# Side-chain swaps in a minibinder against immunity protein 22

The target was immunity protein 22 of a polymorphic toxin system from Actinomycetes: MTNTGIFTQSAASVLQDVEEFYFGGALPWYHGSKLTEDGLHVSITLDDPESDDESKTKDYELSAAQIKEAFRKAKQKGYHLCCSAAIESEQLGFGCVQDLDIILQTACYGELVFG

The starting design was an 81-residue minibinder: SYVIARMREYMENGDYSSLISLMIRAVREYALAGAKALINRALNFRDLLREAESGKKYRRRAKYLRIFAREIIEKIREAEQ

Predicted structure:
Amino acid sequence: MTNTGIFTQSAASVLQDVEEFYFGGALPWYHGSKLTEDGLHVSITLDDPESDDESKTKDYELSAAQIKEAFRKAKQKGYHLCCSAAIESEQLGFGCVQDLDIILQTACYGELVFG
Amino acid sequence: SYVIARMREYMENGDYSSLISLMIRAVREYALAGAKALINRALNFRDLLREAESGKKYRRRAKYLRIFAREIIEKIREAEQ
């Protein structure tokens, strides 16, 4: 059937992939995601890199368009992605934990901050 | 094992360049699951630590690298059995 890839993937499907993705606690700066009540954004809770308090977190609200653009930006910046071909040819949910993390940090922080 | 002991020494000494190089070799040598992702994460840490050589960003990145290295050590232990 038609290959959707992240850039043709529907907004709802992109956000669902982010919200449903399981990180397993491997990323100490990541504290959760949830779909907003309007269904148009996902709220991501990450460590606040600007704070001197290592326990301080911040919530970032992302649209599907911002997530797609963050993937483009992460590639442009040359970050080491392992599943970018699957994300481009299938959909975001075919990516791995590490790639989704890089995308989310790029979207939330504007750059990869924690690795 | 010898690899784990050397990884711990590099962590203790703050020799993160050597630590990252050894982690990448270990991922390949032990054929750890998800090797491509593990190696890519190690390379991103390498680039991030080169970008910030001191200060708050460096210390936090070094902390998270040590956490990652301990995860690799556990994977090596599982592989060595």

The site consisted mostly of loops. The binder's helix 3 lay against target His80 and Cys82 and the target's tail, Leu112 to Gly115. Helix 4 reached target Pro28, Trp29 and Phe114, along with an acidic stretch from Asp47 to Glu54.

Nothing was measured in a lab: both the structures and the effects of the swaps were computed. Each trial changed the binder, starting from the best design so far.

1. Asn44→Leu ranked lower than the starting design. On helix 3, the asparagine had hydrogen-bonded to the backbone of target His80 and rested against His80 and Leu112. Leucine's side chain cannot make that bond, a plausible cause, though the variant could not be placed reliably on the target.

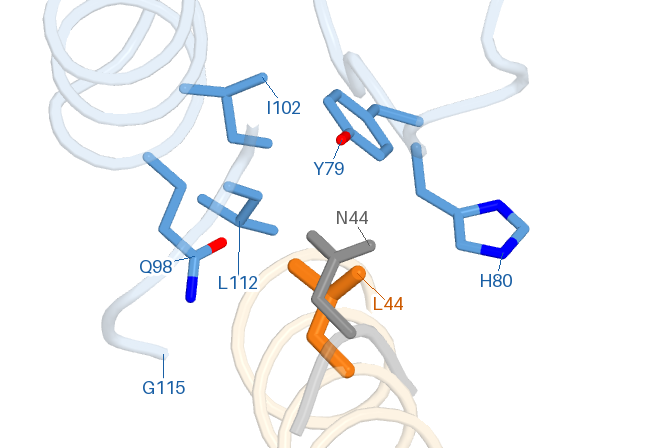
Asn44→Leu near target His80 and Leu112, with the old side chain gray, the new one orange and target residues blue. Each close-up shows one of several predicted models, with close polar atoms joined by dashes; the text counts only contacts that most of the models share.

2. Phe45→Leu scored below the starting design. This helix 3 ring had touched target Trp29 and Gly115. No dependable complex emerged with leucine, which may have been too small to cover the same surface.

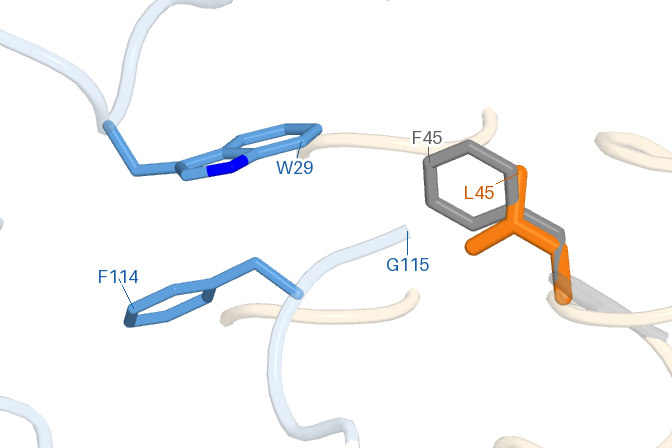
Phe45→Leu beside target Trp29, Phe114 and Gly115.

3. Asn40→Asp + Arg41→Phe + Arg60→Met was predicted to be very harmful. Binder Asn40 had contacted target His80 and Leu81, Arg41 had met target Gln98, and Arg60 had hydrogen-bonded to the acidic loop's backbone. The new pose was uncertain, but removing positive charges and adding a negative one probably suited this acidic target poorly.

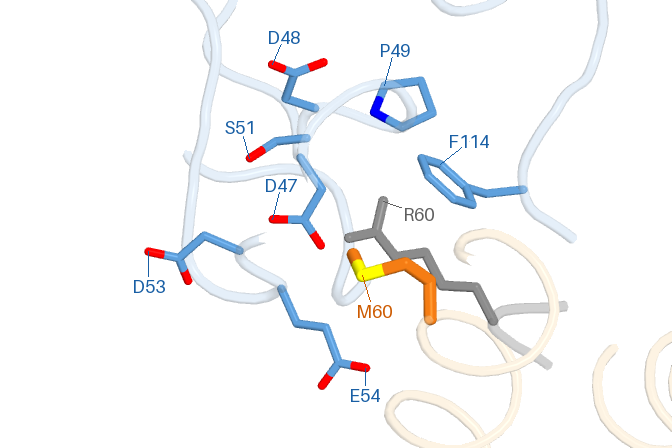
Arg60→Met near target Asp48, Ser51, Asp53 and Phe114.

4. Leu48→Ile ranked lower. The helix 3 leucine had nestled against target Leu112 and Phe114, whereas the variant had no trustworthy placement. Isoleucine is similarly hydrophobic but branches closer to the backbone, so shape seemed to matter here.

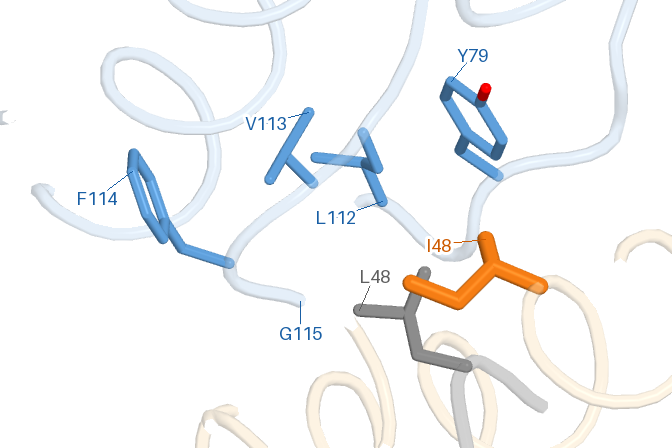
Leu48→Ile beside target Leu112, Val113 and Phe114.

5. Ala37→Val + Lys56→Gln + Arg60→Lys scored below the starting design. Binder Ala37 had touched target Cys82, and Lys56 had formed a salt bridge with target Asp52. Glutamine lacks that charge, and lysine at 60 cannot reproduce arginine's spread of hydrogen bonds. With the pose unresolved, no single swap could be blamed.

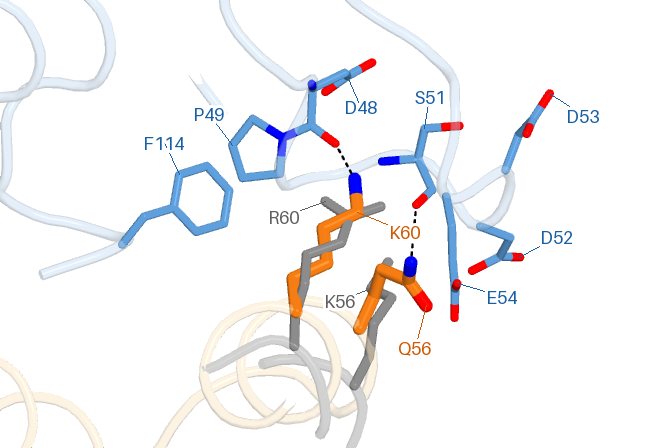
Lys56→Gln + Arg60→Lys near target Asp48, Ser51 and Asp52.

6. Asn44→Asp + Arg46→Ala + Arg61→Glu ranked far lower. Binder Asn44 and Arg61 had hydrogen-bonded to the target backbone at His80 and Val113, respectively, while Arg46 only grazed target His80. Replacing hydrogen-bond donors with acids may have been costly, although the modelled complex was too uncertain to show it.

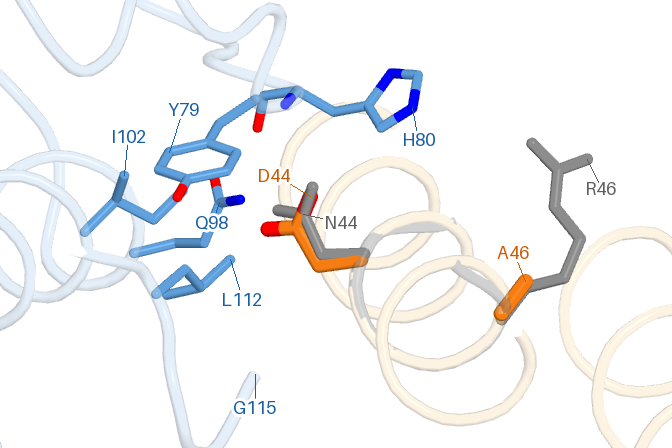
Asn44→Asp + Arg46→Ala, overlaid on the earlier pose, near target His80 and Leu112.

7. Asn40→Ala was predicted to be helpful and gave a new best design so far. Alanine kept this helix 3 position against target His80 but gave up a hydrogen bond to the backbone of target Leu81. The contacts did not explain the gain; alanine's strong preference for helices might.

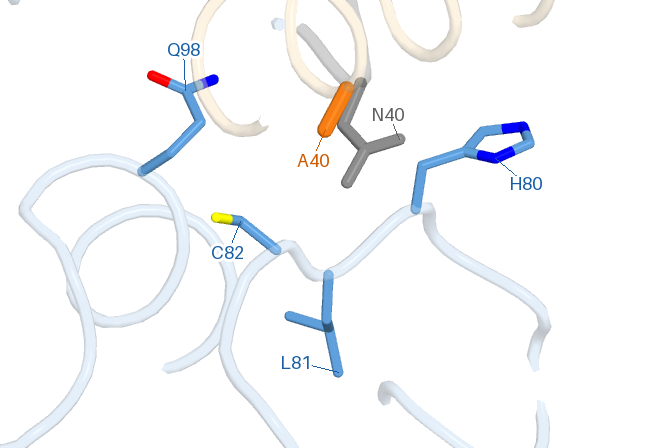
Asn40→Ala beside target His80, Leu81 and Cys82.

8. Ala40→Phe scored below the alanine version, which was retained. The ring reached target Leu81 and Cys82 as well as His80, yet the extra contact did not pay. Since alanine also beat asparagine, a small side chain seemed the best fit against this loop.

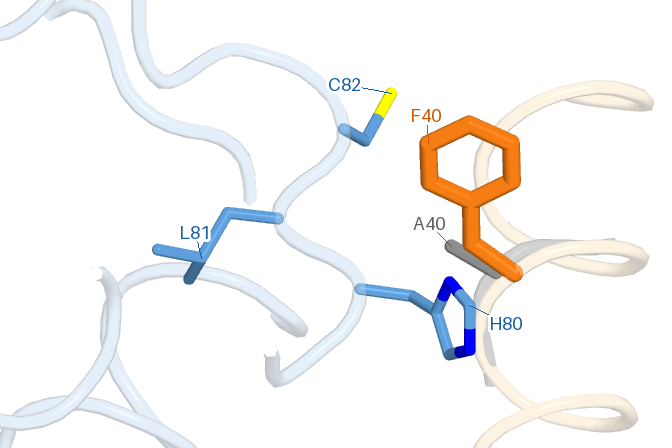
Ala40→Phe beside target His80, Leu81 and Cys82.

9. Arg59→Lys made little difference to the ranking and was not kept. Neither side chain on helix 4 engaged the target steadily. Elsewhere, binder Lys36 lost its hold on target Cys82, and binder Arg60 its bond to target Asp48, at no evident cost.

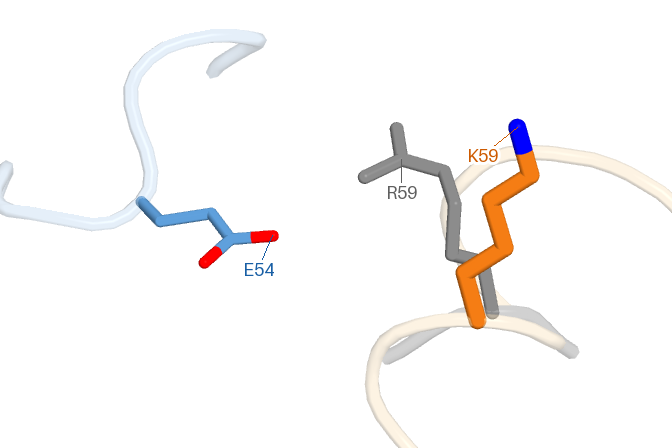
Arg59→Lys near target Glu54.

10. Phe45→Trp ranked far higher and was carried forward. Tryptophan lay against target Phe114 and Gly115 and hydrogen-bonded to the Gly115 backbone, while binder Arg60 gained a bond to the backbone of target Ser51. A broader ring with an NH donor probably suited the target's tail, consistent with phenylalanine placing second and leucine last.

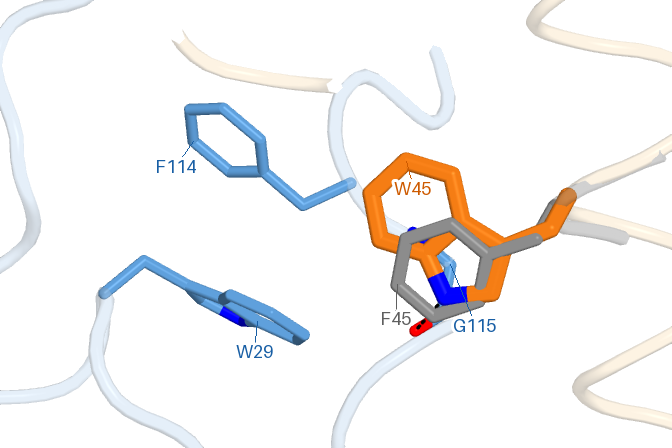
Phe45→Trp beside target Trp29, Phe114 and Gly115.

11. Arg25→Glu + Ala42→Leu + Arg50→Glu scored far below the best design so far. None of these positions on helices 2 and 3 had lasting contact with the target, before or after. Yet binder Trp45 lost its contact with target Phe114 and its bond to Gly115, and binder Leu48 parted from target Val113, suggesting an indirect effect.

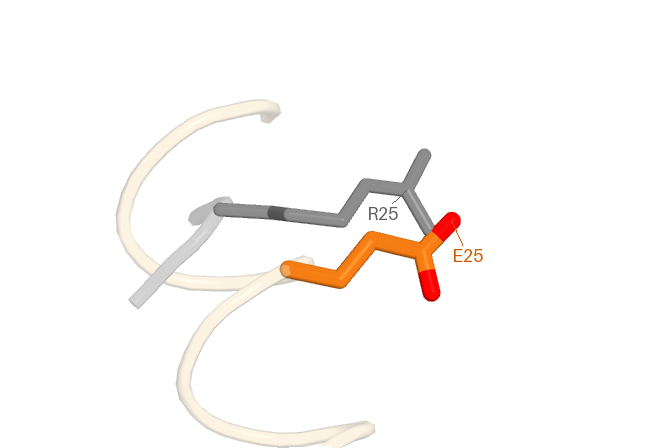
Arg25→Glu, with no target residue close enough to draw.

12. Ala42→Leu alone was predicted to be very harmful. Without engaging the target itself, it cost binder Trp45 and Leu48 the same contacts, so it could account for the previous result. The added bulk may have disturbed how helix 3 sat within the binder.

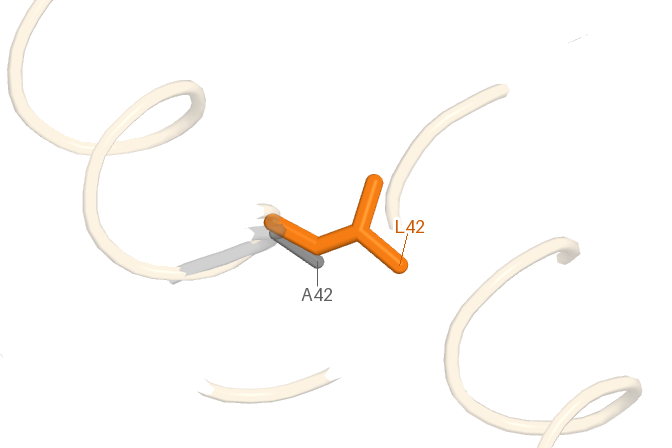
Ala42→Leu, with no target residue within drawing range.

13. Glu9→Arg + Lys57→Leu + Ile67→Glu ranked higher, and all three swaps were kept. On helix 4, position 57 traded salt bridges with target Glu50 and Glu111 for glancing contact with target Pro49, Val113 and Phe114. Position 67 still only brushed target Pro28, and position 9 on helix 1 stayed out of the interface. The contacts offered no clear explanation, and no swap was tested alone.

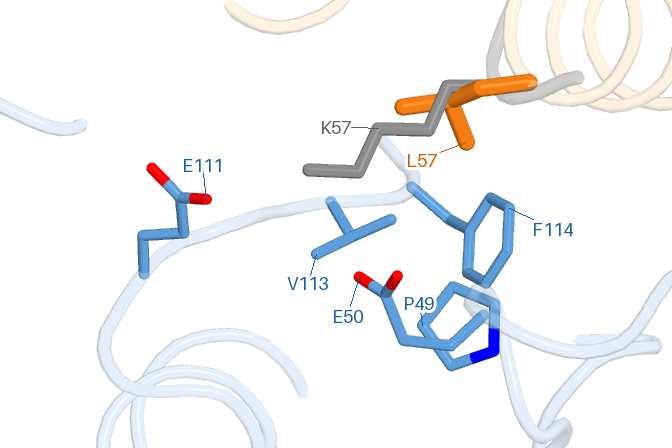
Lys57→Leu near target Pro49, Glu50, Glu111, Val113 and Phe114.

14. Arg25→Glu + Gly55→Glu + Arg70→Glu was predicted to be harmless but brought no gain and was dropped. These positions on helices 2 and 4 made no persistent target contact in either form. Extra negative charge seemed tolerable outside the interface.

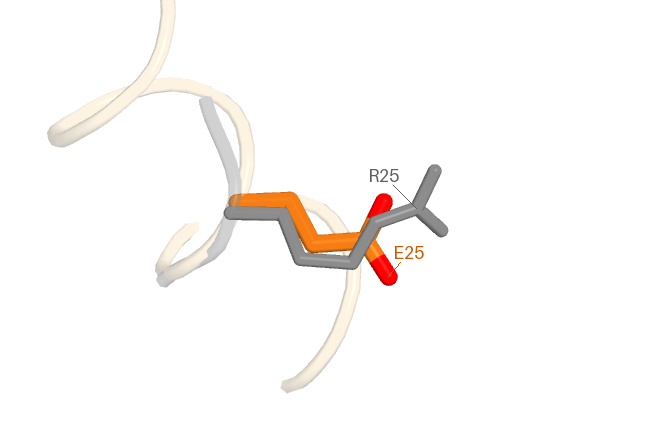
Arg25→Glu, with no target residue near enough to show.

15. Arg41→Lys + Asn44→Ile + Lys63→Met ranked far lower. Binder Arg41 and Asn44 had hydrogen-bonded to the target backbone at Gly115 and His80, and Lys63 had paired with target Glu54. Isoleucine and methionine cannot replace such polar links, but the variant had no reliable pose and each swap's share was unknown.

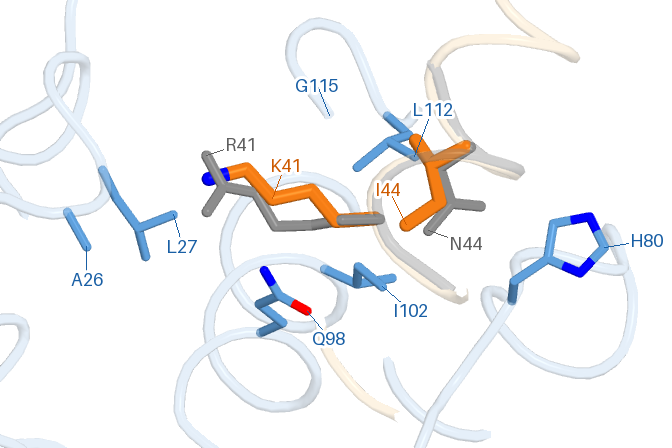
Arg41→Lys + Asn44→Ile, overlaid on the earlier pose, near target His80, Gln98 and Gly115.

16. Arg41→His scored far below the best design so far. Like arginine, histidine touched target Gln98 and bonded to the Gly115 backbone, but binder Trp45 lost its own bond there. Arginine's reach and charge may have let both helix 3 residues engage the end of the target chain together.

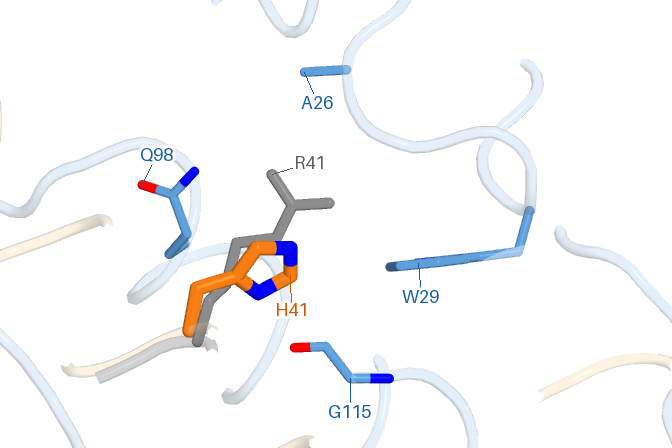
Arg41→His near target Trp29, Gln98 and Gly115.

17. Arg61→Leu was predicted to be strongly harmful. From helix 4, arginine had hydrogen-bonded to the backbone of target Val113 and leaned on Phe114. The variant's placement was uncertain, but a purely hydrophobic side chain would forfeit that bond, a likely reason for the drop.

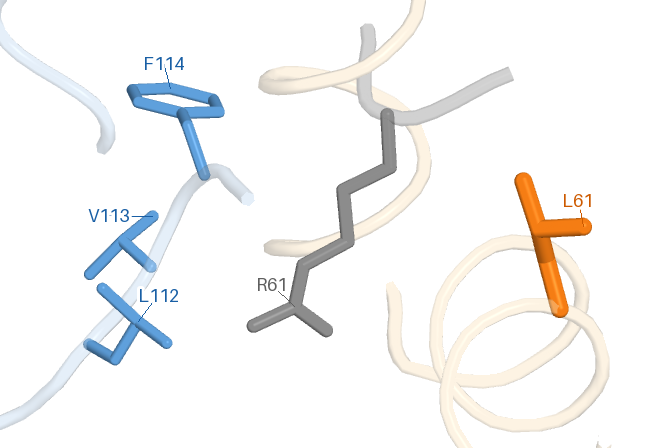
Arg61→Leu, overlaid on the earlier pose, near target Leu112, Val113 and Phe114.

18. Ala37→Gly + Asp47→Pro + Lys63→Leu ranked far lower. Glycine only skimmed target Cys82, where alanine had sat closely. Proline lost the hydrogen bond to target His80, and leucine lost the salt bridge to target Glu54. Any of these could have contributed, as could the tendency of glycine and proline to destabilize a helix.

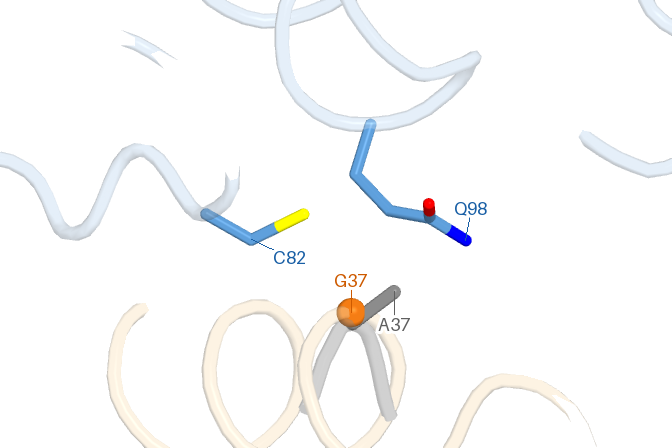
Ala37→Gly near target Cys82 and Gln98.

The overall best design came from trial 13 and ranked far higher than the start, with a confidently predicted interface. It carried Glu9→Arg + Asn40→Ala + Phe45→Trp + Lys57→Leu + Ile67→Glu: SYVIARMRRYMENGDYSSLISLMIRAVREYALAGAKALIARALNWRDLLREAESGKLYRRRAKYLREFAREIIEKIREAEQ

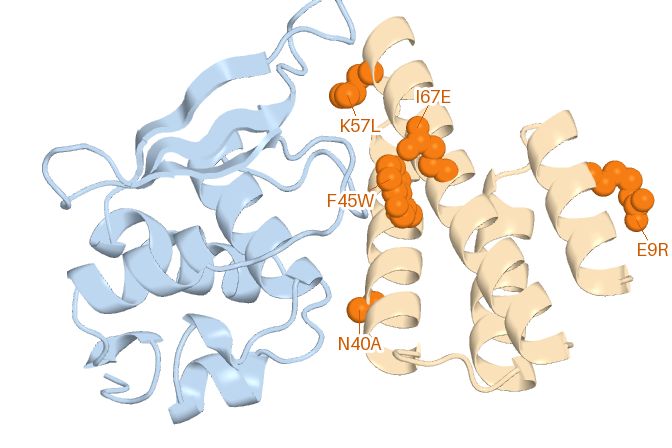
The final complex, with the target pale blue, the binder pale orange and side chains changed from the start as orange spheres.

The predictions favored a binder that combined hydrophobic packing on the target's tail with hydrogen bonds to its backbone. Binder Trp45 did both and gave the largest gain, supported by leucine at 48 and arginines at 41 and 61. Facing the target's His80 loop, they preferred a small alanine at 40 and a hydrogen-bonding asparagine at 44. Binder Lys56, Arg60 and Lys63 supplied positive charge to the acidic loop, though they were only changed alongside other positions. The untested binder Tyr64 covered target Pro28, Trp29 and Phe114.

The predictions disfavored bulk at binder positions 40 and 42, a smaller side chain at 45, early branching at 48, histidine at 41, and hydrophobic replacements for the donors at 44 and 61.